# Shaping a minibinder against ribosomal protein uL22

The starting design is a helical minibinder of 91 residues, set against its target, large ribosomal subunit protein uL22 from Spirochaetota.

Target: MEAKKGYKAFAKNLPMSPFKIRPIADNIRRKPYSEAIAILENLPNKGAKFLKKVIQSAAANALNQNNMLDEDSLYIKELMVDGGPIQKRMWPRSRGRADRLLKRSSHISVVVEEIGAGE

Starting binder: SMRADMLPVFQEIVQLVEQEDFDDADQIVEGLLELPDFKEMLKEALEGREEEYSVDEMMESLRKVNEALDMVEPDKEFILKVLRIFVQALQ

Modelled complex:
Amino acid sequence: MEAKKGYKAFAKNLPMSPFKIRPIADNIRRKPYSEAIAILENLPNKGAKFLKKVIQSAAANALNQNNMLDEDSLYIKELMVDGGPIQKRMWPRSRGRADRLLKRSSHISVVVEEIGAGE
Amino acid sequence: SMRADMLPVFQEIVQLVEQEDFDDADQIVEGLLELPDFKEMLKEALEGREEEYSVDEMMESLRKVNEALDMVEPDKEFILKVLRIFVQALQ
């Protein structure tokens, strides 16, 4: 059996701040796939929905590329939540000390890998 | 003034929520809460009205709006209730 192979998926330009996604991602990083999905399914947050969708895509890619794999044998090897493009918004009137509002977006990157890959 | 500058922003958030443009509303509310001095800006906007409007309570209510906008199905009635209090306080 060869070295472990990571299977990837991405979601880009999600219309929400990475600050709202990262706490959820921290709770599921490095966990078995089935446990991660169960955790995400119990959360009503948009971030959990996006994370579930991307993680499921990575698992689907794994099963498509190696039909001998089982979802129960995968775990979340890498889970990255990055800031996407930021839109700067000016207040309707300029203020002497006004800051621009930052409208943040997010990217999610997932790598799933076989738990204890076979020898 | 701070009150006059801040009022149109909250009026826009109300309109976005009424139109169910929750993602845009979410991003604006998050941006407001990310401003380092937003609480002080709110204090300044509410000068003269401290007996009617508690800055601490309004800050907490806005954080709850931010949480509600993070949901797959946001509680529109709750969000509008809080945001309309902000509009009233800033008029």
């Amino acid at each position: 059996m060869e070295a472990k192979k990571g299977y990837k998926a991405f979601a880009k330009n999600l219309p929400m701040s990475p600050f709202k996604i990262r706490p959820i991602a921290d709770n599921i990083r490095r966990k078995p796939y089935s446990e991660a999905i169960a955790i995400l399914e119990n959360l009503p947050n948009k971030g959990a929905k996006f994370l579930k969708k991307v993680i499921q895509s990575a698992a689907a890619n794994a099963l498509n590329q190696n039909n001998m794999l089982d979802e129960d044998s995968l775990y979340i090897k890498e889970l990255m939540v990055d800031g996407g493009p930021i839109q700067k918004r000016m207040w309707p009137r300029s203020r002497g000390r006004a800051d621009r509002l930052l409208k943040r977006s997010s990217h999610i990157s997932v790598v799933v890998e076989e738990i204890g890959a076979g020898e | 003034s701070m009150r006059a500058d801040m009022l149109p922003v909250f009026q826009e958030i109300v309109q976005l929520v009424e139109q169910e443009d929750f993602d845009d509303a979410d991003q604006i509310v998050e941006g407001l809460l990310e401003l380092p001095d937003f609480k002080e800006m709110l204090k300044e906007a509410l000068e003269g009205r401290e007996e009617e409007y508690s800055v601490d309570e309004m800050m907490e209510s806005l954080r709850k709006v931010n949480e509600a906008l993070d949901m797959v199905e946001p509680d529109k009635e709750f969000i509008l209730k809080v945001l309309r209090i902000f509009v009233q306080a800033l008029q």

The binder's second helix lays acidic side chains against target K20, K46 and R104. Its first three helices all reach target W91, while the fourth and the following loop run along target P44 to K49. Every structure and every change in binding here is a prediction, with nothing measured.

Each trial mutates the reference, the best binder so far.

## 1. D26N/E44L

Binder D26 forms salt bridges with target K20 and K46, while binder E44 has no lasting contact. The modelled interaction gets weaker. N26 keeps only a hydrogen bond to target K20, and L44 finds no partner. Losing charge between lysines is the likely cost, though the mutations are not separated.

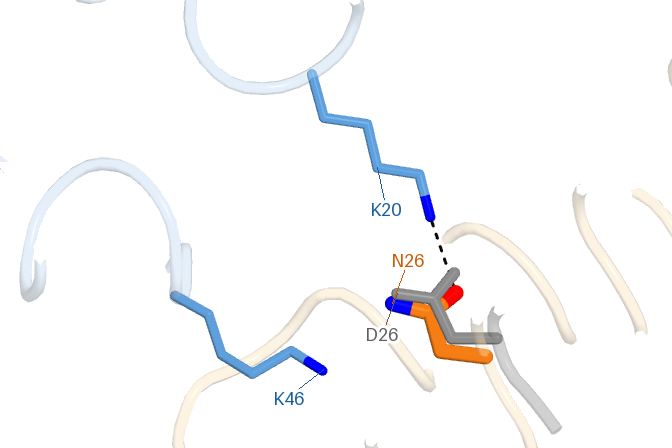
D26N beside target K20 and K46, with the old side chain gray, the new one orange and target residues blue. Throughout, dashed lines are the polar contacts of just the one model drawn; only those that persist from model to model count as bonds in the text.

## 2. D24E/N66Q

Binder D24 grazes target K103, and binder N66 hydrogen-bonds to target K20. Lengthening both leaves the ranking about level. E24 gains a salt bridge with target K103, but Q66 loses its hydrogen bonds, so the effects may cancel.

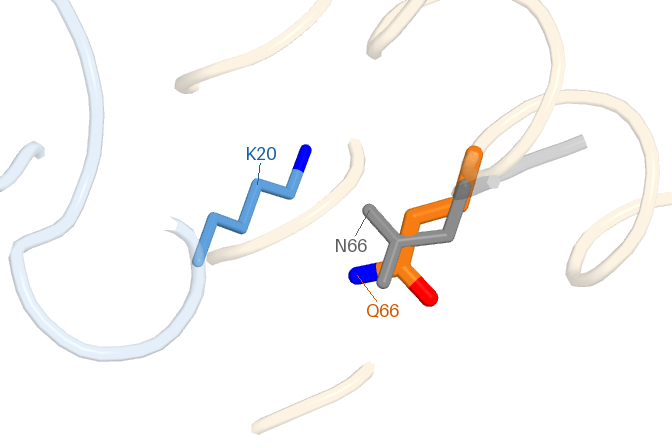
N66Q beside target K20.

## 3. D70A

Binder D70 rests against target K20, hydrogen-bonds to N45 and pairs backbone to backbone with K46. Alanine is predicted to stabilize the complex, and becomes part of the reference. A70 keeps the K20 contact and backbone bond, and binder M71 now reaches target N45. Perhaps this snug site suits a methyl group better than a carboxylate, which is costly to strip of water.

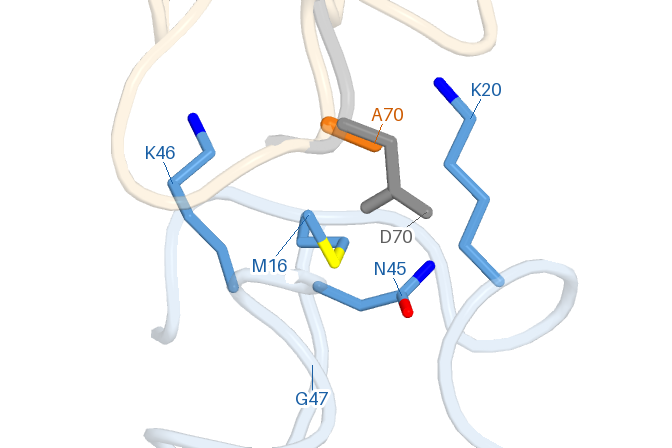
D70A among target M16, K20, N45, K46 and G47.

## 4. D23T

Binder D23 lies against target P15 and forms a salt bridge with K46. With threonine, the modelled interaction is essentially unchanged. T23 keeps the proline contact without the bridge, suggesting that this charge is dispensable.

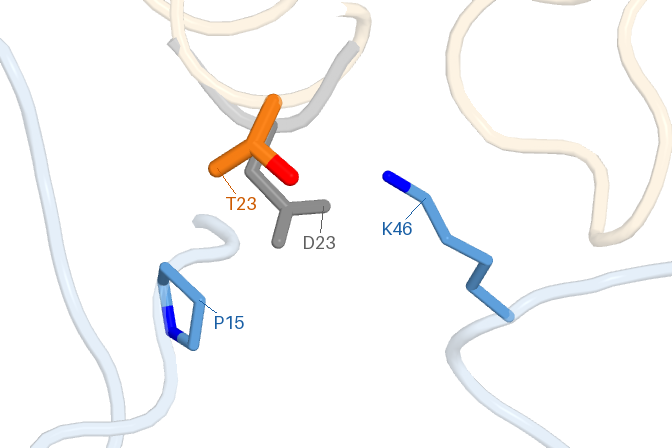
D23T beside target P15 and K46.

## 5. A70R

Binder A70, next to target K20 and K46, becomes a long, positive arginine. The design ranks far worse. No reliable bound arrangement emerges, so there are no new contacts to read. Crowding and repulsion from the lysines are plausible causes.

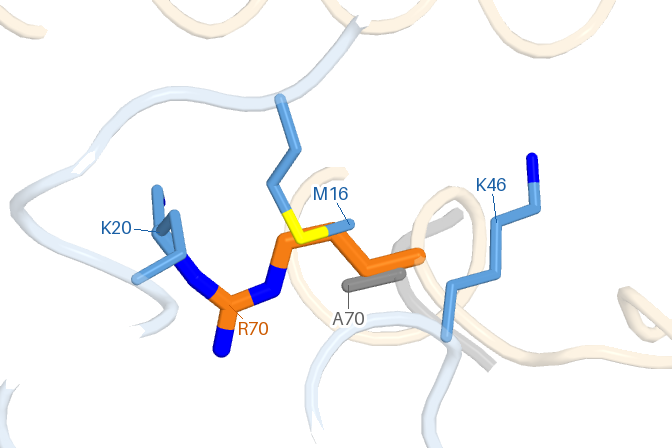
A70R with target M16, K20 and K46.

## 6. D26L/E34Y

In the reference, binder D26 pairs with target K20, and binder E34 with target R104. Replacing both is predicted to destabilize the complex. L26 touches target M16 and K20, and Y34 meets target F19. These contacts apparently fail to repay the lost salt bridges, though neither mutation can be blamed alone.

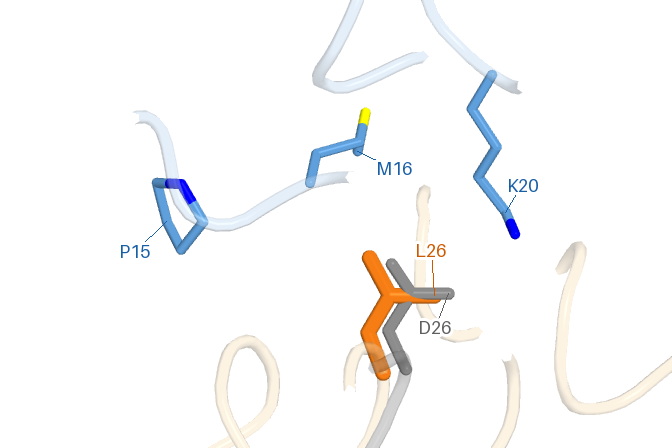
D26L near target P15, M16 and K20.

## 7. A70S/M71L

Binder A70 sits by target K20 and K46, and binder M71 covers target P44 and N45. The ranking hardly moves. S70 preserves alanine's contacts, and L71 still covers target P44. A small residue followed by a sizeable hydrophobic one seems sufficient.

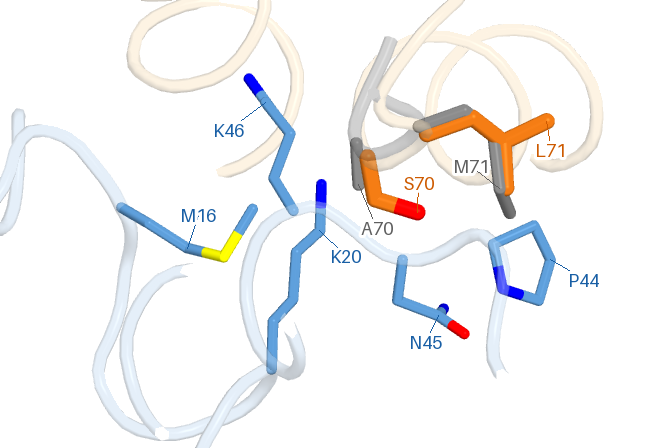
A70S/M71L among target M16, K20, P44, N45 and K46.

## 8. D24T

Binder D24 makes only glancing contact with target K103. Threonine leaves the predicted binding about where it was. T24 is just as loosely engaged, which suggests a tolerant position.

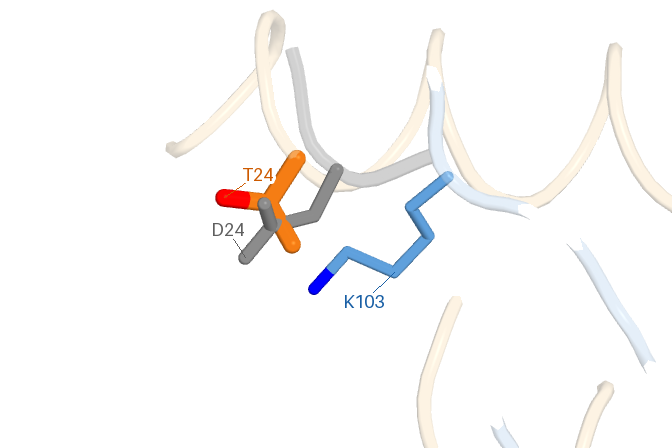
D24T beside target K103.

## 9. G31R

Binder G31, in the second helix, just brushes target L101 and L102. With arginine, the modelled interaction gets much weaker. The binder shifts, and R31 hydrogen-bonds to the backbone of target Q87 while approaching the like charge of R104. Binder L32 also loses target L101. Glycine probably lets the helix lie close against the target's strands.

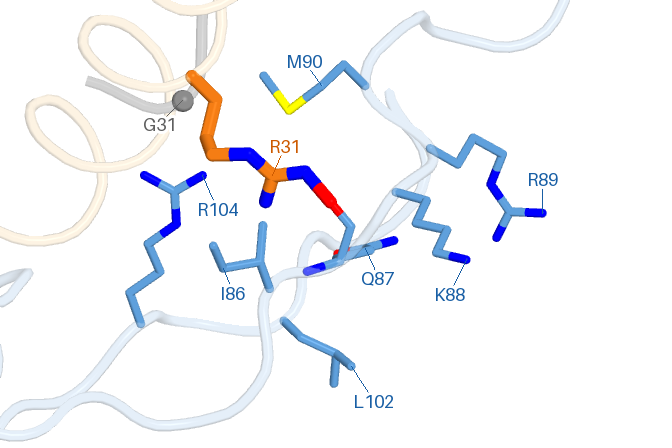
G31R with target I86 to M90, L102 and R104.

## 10. D23G/D26P

Binder D23 contacts target P15 and K46, and binder D26 pairs with target K20. This design ranks worse. G23 has no stable contact, and P26 only skims the lysines. Besides removing salt bridges, glycine and proline both tend to unsettle helices, which may add to the cost.

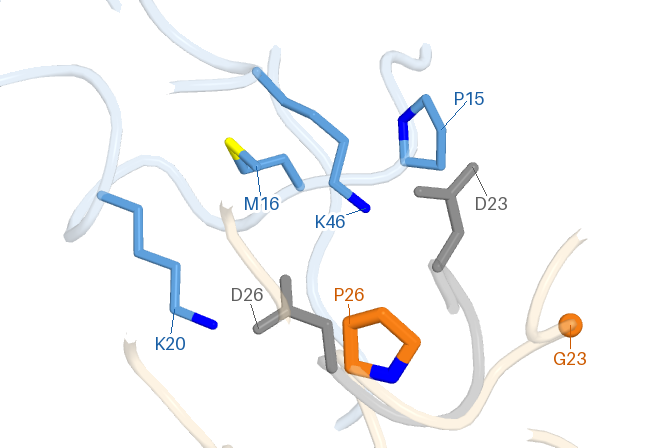
D23G/D26P near target P15, M16, K20 and K46.

## 11. L32N/L35I

Binder L32 nestles against target W91 and L101, and binder L35 also touches W91. The prediction shows little change. I35 keeps the tryptophan contact, while N32 largely withdraws. The contacts do not explain why that loss is tolerated.

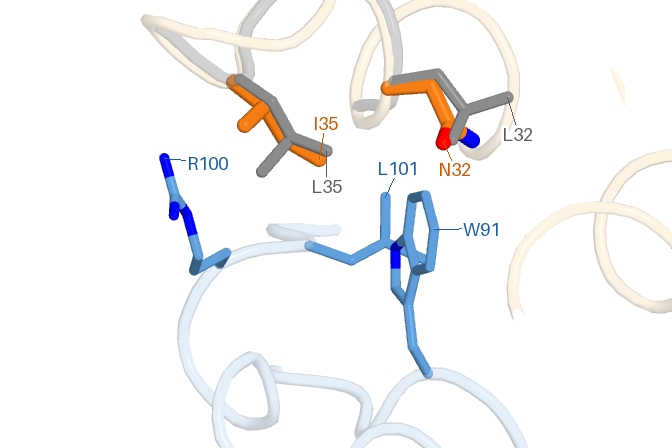
L32N/L35I beside target W91, R100 and L101.

## 12. M71A

Binder M71 spreads over target P44 and N45. Trimming it to alanine is predicted to destabilize the complex. A71 scarcely reaches the target, and binder V72 moves toward target P44 and N45, losing K49. Since leucine is tolerated alongside A70S, hydrophobic bulk probably matters more than methionine itself.

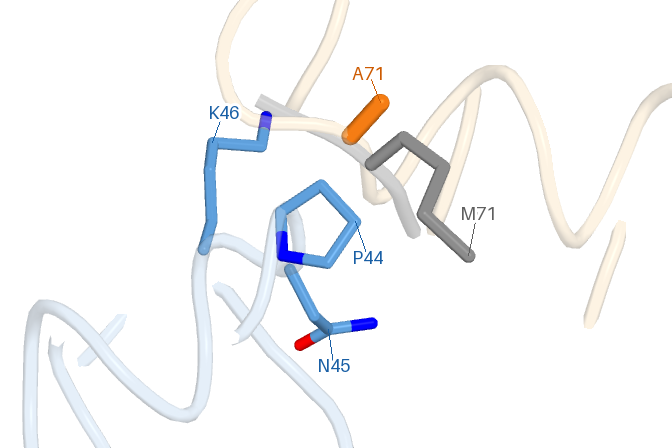
M71A beside target P44, N45 and K46.

## 13. E34L/L35F

Binder E34 forms a salt bridge with target R104, and binder L35, in the adjoining loop, touches target W91. The modelled interaction gets stronger, and both mutations are carried forward. L34 trades the bridge for target F19, while F35 spans target W91, D99, R100 and L101. Broader nonpolar contact is the likely benefit, but the credit belongs to the pair, especially as Y34 also reaches target F19 in a design that ranks worse.

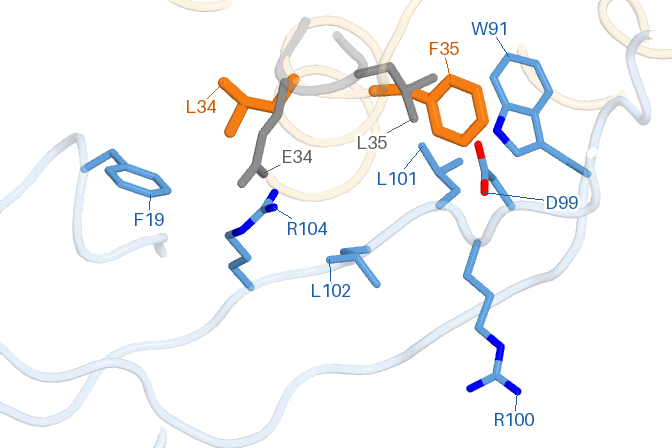
E34L/L35F with target F19, W91, D99 to L102 and R104.

## 14. Q27L/M41Y

Binder Q27 touches target P15 and K103 and hydrogen-bonds to the backbone of R104, while binder M41 leans on target W91. The result ranks worse. L27 adds contact with target M16 but cannot make that hydrogen bond, and Y41 leaves the tryptophan for target R95 and R97. Either loss could be responsible.

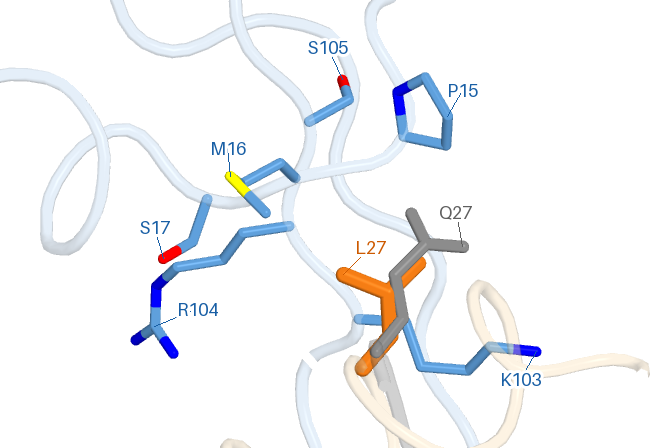
Q27L among target P15, M16, S17 and K103 to S105.

## 15. E12I/L69I

Binder E12 forms a salt bridge with target R89, and binder L69 is the fourth-helix residue whose backbone bonds to target K46 in the starting design. The pair is predicted to destabilize the complex severely. I12 touches target P92 instead, I69 is only marginally engaged, and binder F35 loses target W91 and D99. The lost bridge may matter, as may isoleucine's branching within helices.

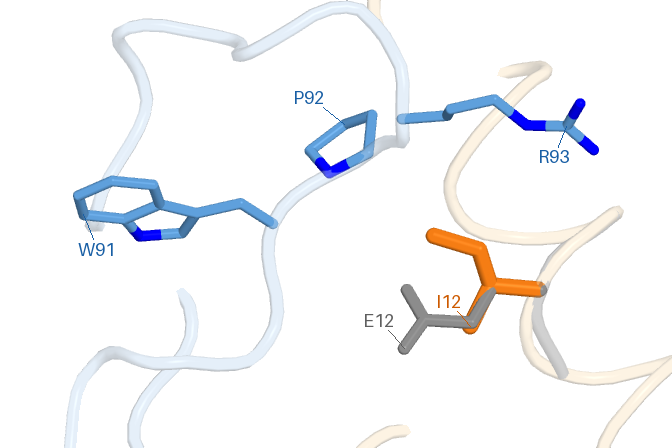
E12I near target W91, P92 and R93, with the earlier binder superimposed on the new model.

## 16. M6L/I28T

Binder M6 touches target W91, and binder I28 lies against target K103. The design ranks better and becomes the reference. L6 keeps the tryptophan contact, while T28 only grazes target R89 and K103. Meanwhile, binder D5 gains hydrogen bonds to target W91 and S94. The first helix may be better seated, though neither mutation is tested alone.

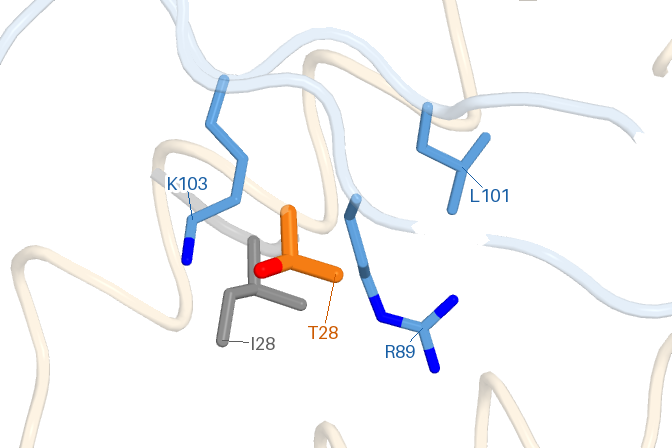
I28T near target R89, L101 and K103.

## What this target wants

The best design carries M6L/I28T/E34L/L35F/D70A. It ranks far better than the start, and its interface is predicted with confidence.

Final binder: SMRADLLPVFQEIVQLVEQEDFDDADQTVEGLLLFPDFKEMLKEALEGREEEYSVDEMMESLRKVNEALAMVEPDKEFILKVLRIFVQALQ

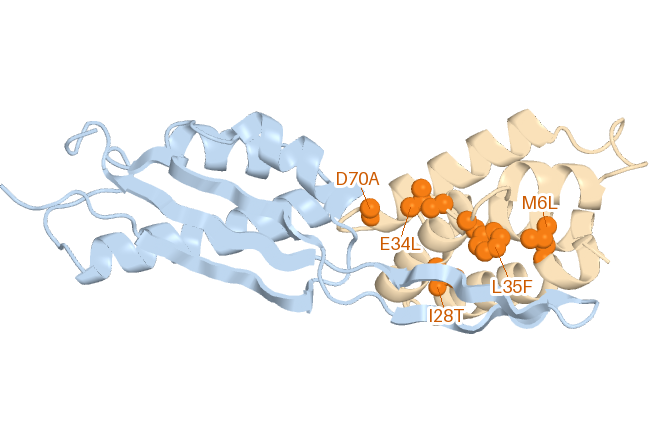
The whole final complex, with the target pale blue, the binder pale orange and side chains that differ from the start as orange spheres.

The predictions favor hydrophobic cover for target W91, supplied by binder L6, V9, L32, F35 and M41, with binder L34 against target F19. Binder position 71 needs a sizeable hydrophobic side chain over target P44.

Around these patches, they favor acidic partners for the target's positive charges, notably binder D26 for target K20 and binder E12 for target R89. Binder Q27 and D5 add hydrogen bonds to the target backbone. The evidence for these polar residues is indirect, since none is mutated alone. Charge is not needed everywhere: binder positions 23 and 24 each accept threonine.

Finally, the predictions favor staying small where the chains come close, with glycine at binder position 31 and alanine or perhaps serine at 70. Avoid arginine at either site, alanine at 71, and glycine and proline together at 23 and 26.